# Designing a minibinder against a Myxococcota thioesterase

The target is a thioesterase from Myxococcota, or possibly one domain of it. Thioesterases are enzymes that hydrolyze thioester bonds.

Target sequence: MLSYLARIIPAYLRAWAARDRTQVSRLQQRVWPTQIDLNMHMNQSVYPQVMEAGRLDLVVRSGALNAWRAQGATVVMAHQHITYRRELRLGAAYLLDTRAVGVDGRILLLESHFLVGERVHAAARVGLLSVGPDGVLSAEAVAAMAAPYLVEALEVEDWRVVGDAVEATVG

The binding site combines a helical face, a set of β-strands and the loops beside them. The binder, a 78-residue miniprotein, meets it mainly through its second and third helices and the long loop that precedes helix 2.

Starting binder sequence: SRREEAEAELEAALSERRRMMEENGIDYDLVFNQEIQNELTPEREAVIVEYGKLAHSNPDFKELEKRIFELRVFLLAQ

Here is the predicted structure of the unmutated complex.
């Protein structure tokens, strides 16, 4: 029954936020047998699912959740672009780095990187739109809310596909 | 297990969210299905605005979305 979980989930949220306040989410991950395709590599459909976990971790650990809730706002994905450079095979350990790197008008820009050591196996740019009762939050509202949470992008040199799209939209 | 219970509850809550959105004339996939829409089009934005109105004006929908968020955080912590 849901009532037990409903009673303990707020305590989990408070404990999580108190223990590890950070503006960058870094989740230690591993490729599990349930996540692979027939070639024994992580299925491309899994990447967005894991990325969502990273964004969830970020919003809780950074404290940004409270800022968005104060505006009566939720987020919806406006766009997502993932570049796959190197496969992640069964059993591979990787680090998922998730960070908010800027705003483009009304869109909050997040980057996710799938790292094995210092090598980038995949990277993504996600644009999030903030929506409240009166519609999509303005660029000014988003910039003000996001400013305390923005960090420098992870330094990677070889993301021409994502980089080209990012340069065109970052302005 | 607690994890399996939470996963089942999340699946049910996500299905209920789809049902409530569709009952209110809001195309669930235009809001949430990343594989169908990778760009923000005027059509998607109009539907997202209607989703925002539903999410603010309907107490049951608000509680459902809070529940979905809390289940996801719980599962992340496992």

All structures and outcomes here are computational predictions, and none has been confirmed by experiment. Each step makes one mutation in the running best and is compared with it. Mutations always refer to the binder.

## The binder's helices 2 and 3

The first step, Tyr51Arg, is computed to be strongly unfavorable. In helix 2, the tyrosine rests against the target's Val76, a nonpolar strand residue. With arginine there, the binder can no longer be placed reliably on the target. A flexible, charged chain is probably a poor substitute for an aromatic ring over this hydrophobic spot.

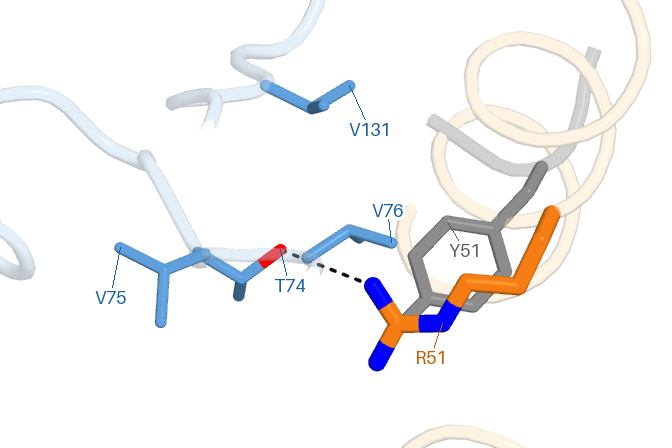
Tyr51Arg near the target's Thr74, Val76 and Val131, with the old side chain in gray, the new one in orange and target residues in blue. The close-ups each come from a single predicted structure, whose polar contacts are dashed; some don't hold up in repeat predictions, and the text doesn't count them.

Glu70Pro ranks far lower than the running best, which is still the starting design. The glutamate in helix 3 touches the target's Ile9, whereas proline finds no consistent partner. Nearby contacts rearrange, and the binder's Val73 leaves the target's Leu56. Proline cannot donate a backbone hydrogen bond, so distortion of the helix is a likely cause.

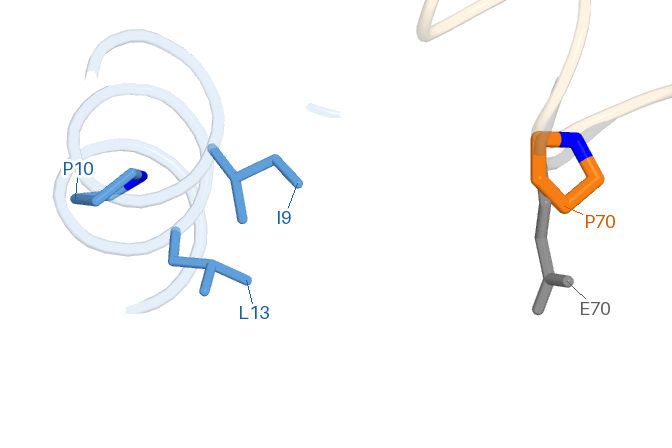
Glu70Pro beside the target's Ile9, Pro10 and Leu13.

His56Phe is computed to be favorable, and it becomes the running best. The histidine in helix 2 lies against the target's Pro133. Phenylalanine keeps that contact and extends to Gly72, Ala73, Thr74 and Gly132, bridging two stretches of the target chain. These small residues leave backbone accessible, which plausibly suits a broad, flat, nonpolar ring. The binder's Phe69 also gains a contact with the target's Val60.

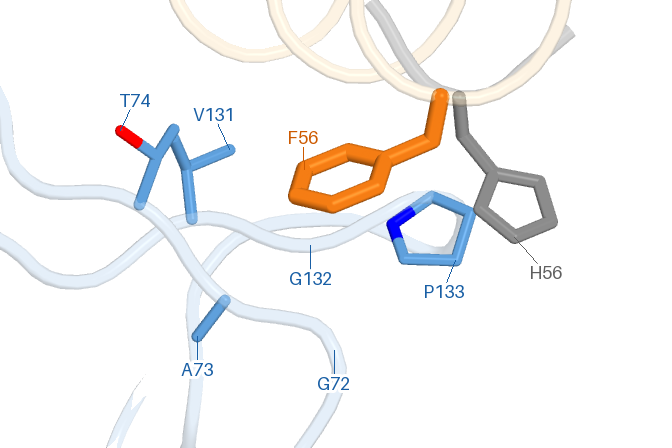
His56Phe among the target's Gly72, Ala73, Thr74, Gly132 and Pro133.

## The target's strand edge and helical face

Made on the Phe56 design, Gln37Glu ranks about level and is not kept. This loop glutamine forms a backbone-to-backbone hydrogen bond with the target's Gln80. Glutamate instead touches and hydrogen-bonds to the target's His81, while the binder's Glu35 picks up a backbone bond to Gln80. The loop appears to trade one set of polar contacts for a comparable one.

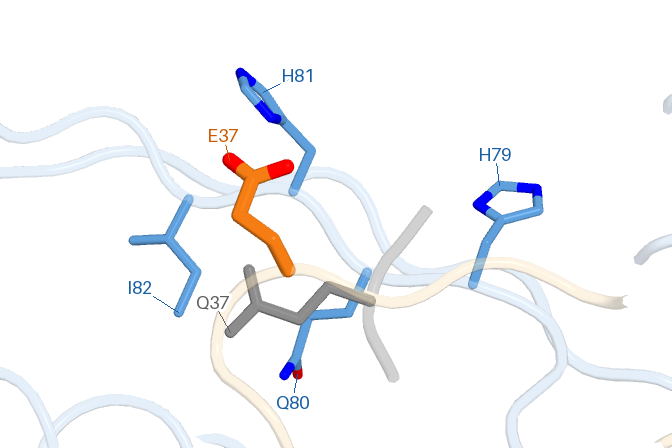
Gln37Glu alongside the target's Gln80, His81 and Ile82.

Leu76Ile is computed to be unfavorable. Near the end of helix 3, the leucine sits against the target's Ala53, Leu56 and Asp57. Isoleucine keeps Ala53 and reaches Leu27, but loses Leu56 and Asp57. The two side chains are isomers, so shape is the likely issue: isoleucine branches closer to the backbone and seems to fit this target helix less well.

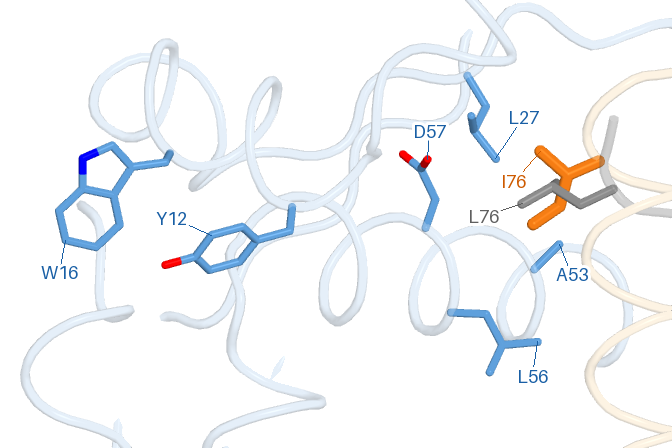
Leu76Ile with the target's Leu27, Ala53, Leu56 and Asp57.

With Arg72Lys the ranking hardly moves, and arginine stays. Either side chain reaches from helix 3 to form a salt bridge with the target's Glu52. Both are long and positively charged, so they appear interchangeable here. A new contact between the binder's Tyr51 and the target's Val131 brings no evident gain.

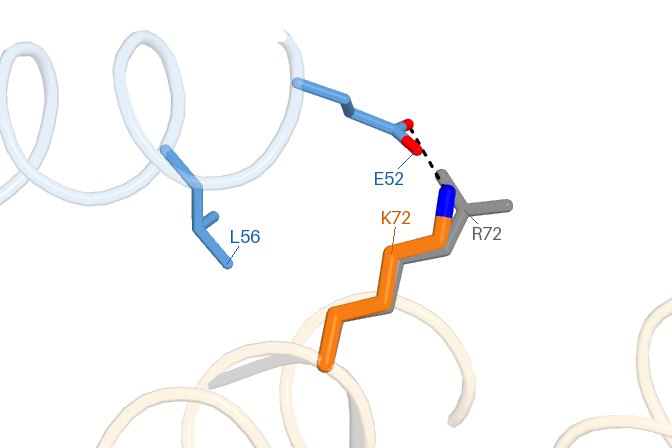
Arg72Lys next to the target's Glu52 and Leu56.

## The target's loops and neighboring helices

Phe56Leu ranks far below the running best. Leucine still meets the target's Gly132 and Pro133, but gives up Gly72, Ala73 and Thr74, and the binder's Ile48 loses the target's Val131. Hydrophobicity alone seems insufficient at this position, since the smaller aliphatic side chain fails to span the surface that the ring covers.

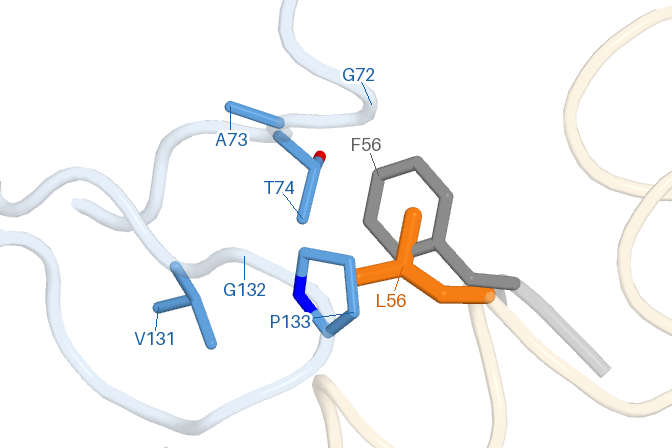
Phe56Leu between the target's Gly72 to Thr74 and Val131 to Pro133.

Ala77Met is computed to be roughly neutral and is set aside. In the running best, this alanine at the end of helix 3 has no persistent target contact. Methionine reaches the target's Tyr12 and Trp16, and the binder's Phe74 also meets Tyr12. Methionine often sits well against aromatic rings, and the contacts do not explain why it brings no benefit here.

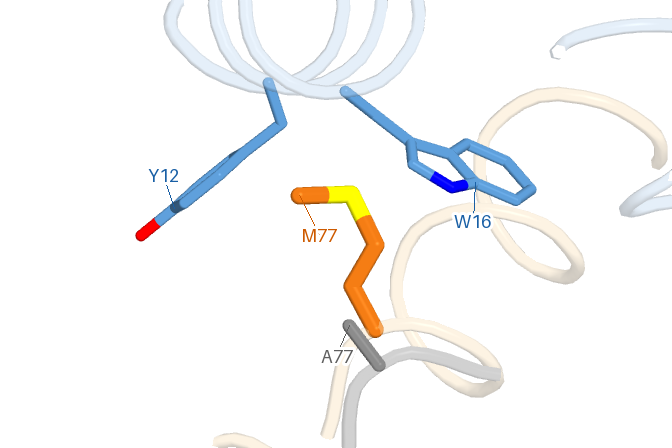
Ala77Met by the target's Tyr12 and Trp16.

Arg72Ile ranks lower. The salt bridge with the target's Glu52 gives way to a nonpolar contact with its Leu56, and the binder shifts position. The binder's loop gains contacts, but in helix 3 its Val73 loses the target's Leu56 and its Leu76 loses the target's Asp57. The cost may come from a β-branched side chain unsettling this helix's fit, and need not come from the missing charge.

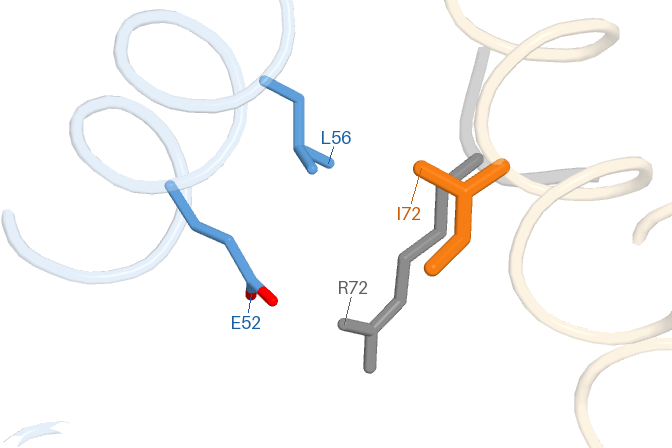
Arg72Ile facing the target's Glu52 and Leu56.

Phe56Ile is computed to be very unfavorable. Of the patch beneath the ring, isoleucine retains only the target's Gly132. The binder moves, and losses spread: its Val31, Ile48 and Phe69 part from the target's Val76, Val131 and Leu65, respectively. Together with the leucine result, this suggests that the ring helps seat the whole binder.

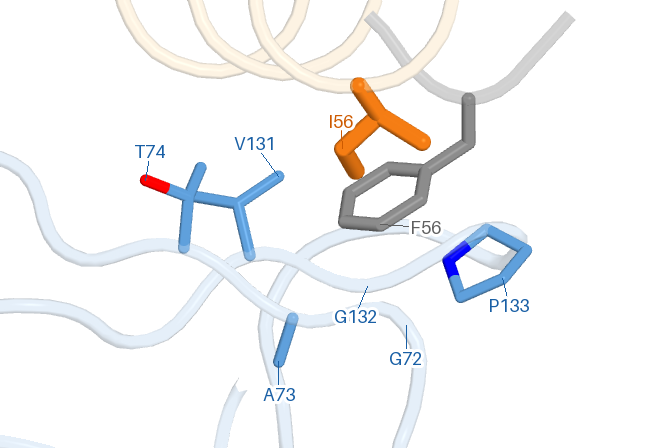
Phe56Ile near the target's Gly72, Thr74, Gly132 and Pro133.

Gly52Phe also ranks much lower. The glycine in helix 2 only grazes the target's Val131, Gly132 and Pro133, and with phenylalanine no dependable binding arrangement emerges. The helix probably passes too close to the target here to admit a ring. A residue with little contact can still matter by being small.

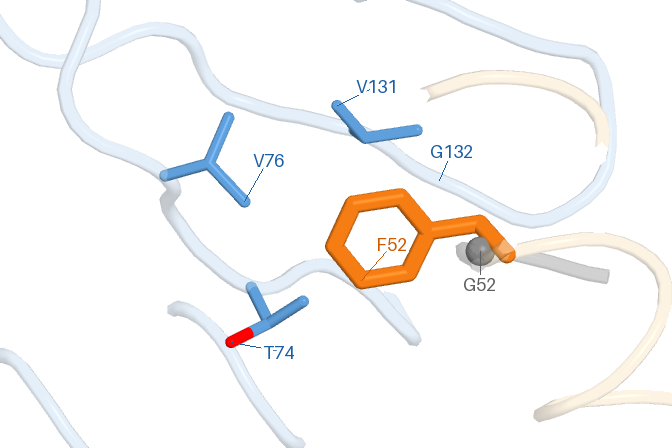
Gly52Phe beside the target's Thr74, Val76, Val131 and Gly132.

## The binder's long loop and adjoining helices

Asn38Gly is computed to be unfavorable. The loop asparagine brushes the target's His79, Gln80 and His81. Glycine forms a backbone-to-backbone hydrogen bond with Gln80, and the binder's Gln34 and Gln37 gain hydrogen bonds to the same strand, though its Glu45 loses the target's Val136. Glycine's flexibility and lack of a side chain may outweigh the added bonds.

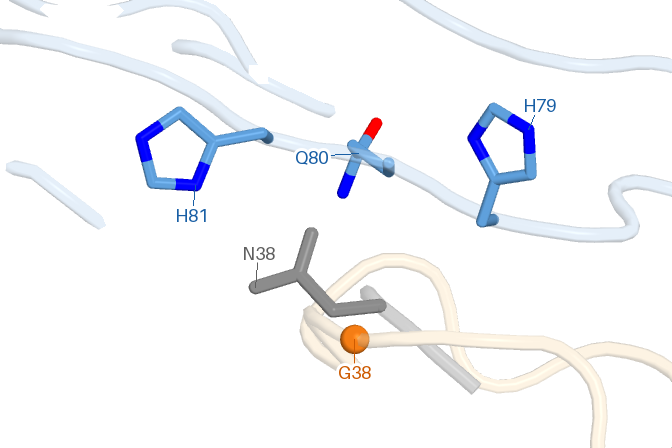
Asn38Gly along the target's His79, Gln80 and His81.

Leu40Arg falls far lower in the ranking. This leucine, late in the loop, nestles against the target's Ala78 and Leu129. With arginine, the predicted placement of the binder becomes unreliable. Leucine likely serves as a hydrophobic anchor, in a spot where a charge would be costly to bury.

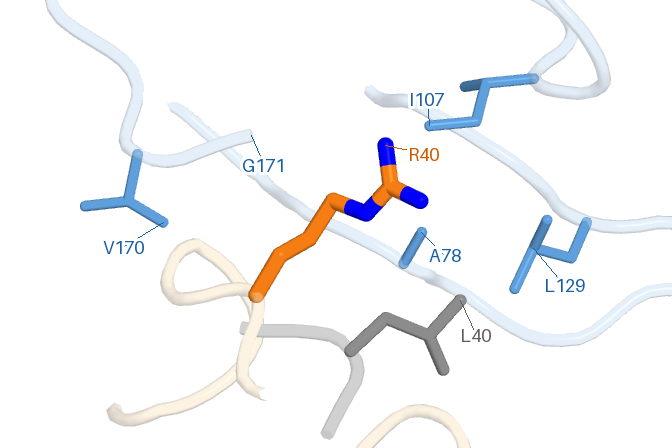
Leu40Arg with the target's Ala78, Ile107 and Leu129.

For Tyr51Asn, the computed effect is strongly unfavorable. As with arginine, replacing the tyrosine that covers the target's Val76 leaves no trustworthy model of the complex. A long charged replacement and a short neutral one fare alike, which points to loss of the ring's broad nonpolar surface as the shared cause.

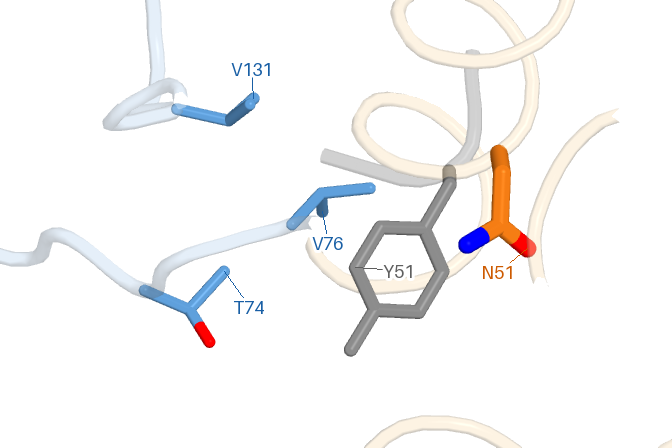
Tyr51Asn near the target's Thr74, Val76 and Val131.

Val49Met ranks far lower as well. Valine in helix 2 fits against the target's Gly135, which methionine only skims, and the binder's Glu45 loses the target's Val136. A compact side chain may suit this loop better, although such modest contact changes do not fully account for so large a drop.

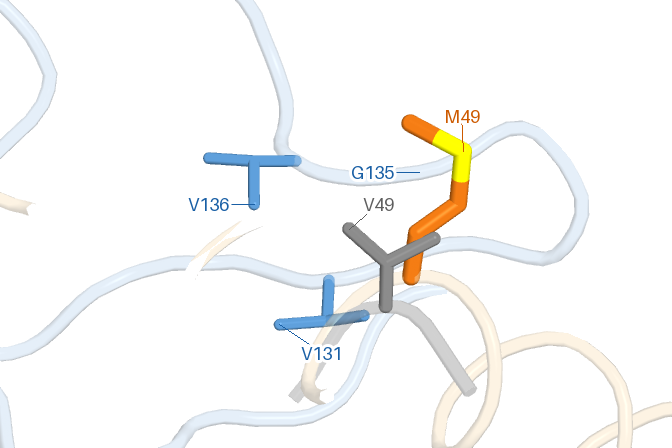
Val49Met beside the target's Val131, Gly135 and Val136.

Asn38Val ranks higher and becomes the running best, carrying Phe56 with it. Where asparagine made only glancing contact, valine lies against the target's Met77, His79 and Gln80 and forms a backbone-to-backbone hydrogen bond with Gln80. The binder's Ile36 gains the target's Gln44 and Ser45, plus a backbone bond to Gln80, while its Glu45 and Ile48 lose the target's Val136 and Leu129, respectively.

Glycine at position 38 also bonds to Gln80 yet ranks lower, so that bond alone cannot explain the gain. Valine adds nonpolar surface, and its β-branching favors an extended backbone, which probably helps the loop lie along the target's strand.

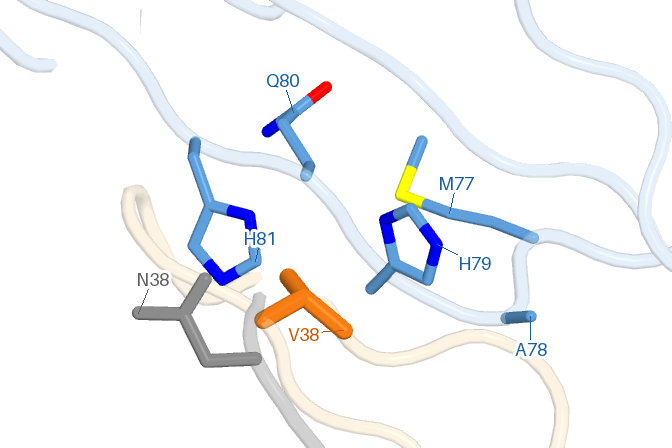
Asn38Val against the target's Met77, His79 and Gln80.

On the design with Val38 and Phe56, Glu39Met is computed to make little difference and is not retained. The loop glutamate touches and hydrogen-bonds to the target's His81, whereas methionine only brushes Ala78 and His79. Meanwhile, the binder's Ile36 gains the target's Ile82 and its Ile48 regains the target's Leu129. Either these offset the lost bond, or that bond contributes little.

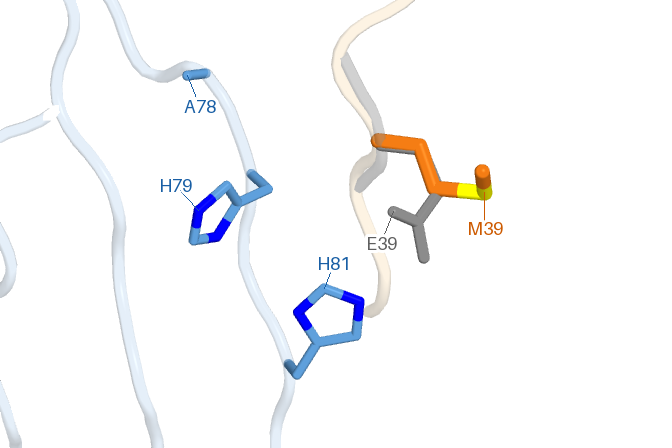
Glu39Met by the target's Ala78, His79 and His81.

Arg72Gln leaves the ranking essentially unchanged, so the running best stands. Glutamine gives up the salt bridge with the target's Glu52 and only lightly contacts its Leu56. The charge pair therefore looks dispensable. Arginine, lysine and glutamine are all polar, flexible and comfortable in a helix, which supports shape or nonpolar character as the explanation for isoleucine's lower rank.

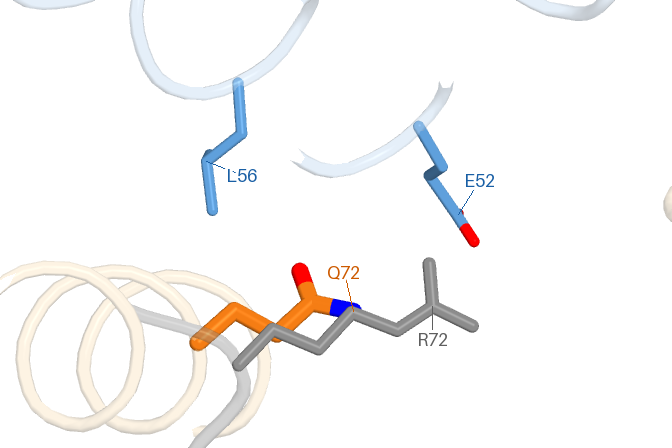
Arg72Gln near the target's Glu52 and Leu56.

## The complete interface

The best design overall is Asn38Val + His56Phe. It ranks far higher than the starting design, and its interface is predicted with confidence.

Final binder sequence: SRREEAEAELEAALSERRRMMEENGIDYDLVFNQEIQVELTPEREAVIVEYGKLAFSNPDFKELEKRIFELRVFLLAQ

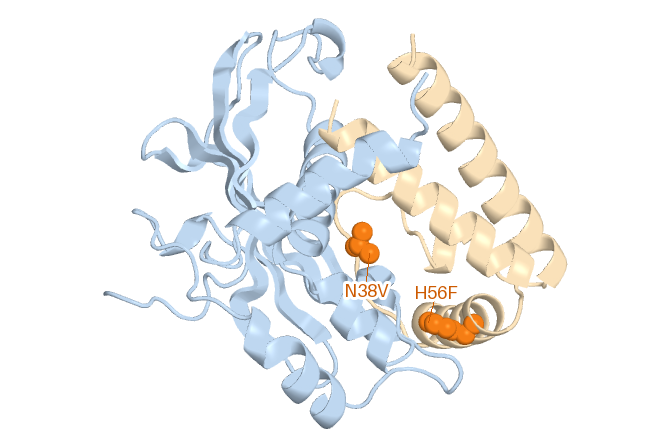
The whole final complex, with the target in pale blue, the binder in pale orange and the side chains changed by Asn38Val + His56Phe as orange spheres.

## What this target wants from a binder

The predictions favor two aromatic residues on the binder's helix 2: Tyr51 over the target's Val76, and Phe56 spanning the target's Gly72 to Thr74, Gly132 and Pro133. On the same helix, they favor a tiny residue at position 52 and compact valine at 49.

In the binder's loop, they favor β-branched Val38 along the target's strand at Met77 to Gln80, and hydrophobic Leu40 against the target's Ala78 and Leu129. In helix 3, Leu76 is preferred against the target's Leu56 and Asp57. Other binder contacts are modelled but untested by mutation, including Arg44 with the backbone of the target's Met77 and Ala78, Glu45 with its Arg106, and Phe69 with its Leu56, Val60 and Leu65.

Binder positions 37, 39 and 77 tolerate the replacements tried, and 72 accepts long polar side chains with or without a positive charge. The predictions argue against arginine at 40, arginine or asparagine at 51, aliphatic side chains at 56, larger ones at 49 and 52, glycine at 38, proline at 70, and isoleucine at 72 or 76. Overall, they favor side chains shaped to fit the target's strands and loops, while an added contact or hydrogen bond is not enough by itself to raise predicted binding.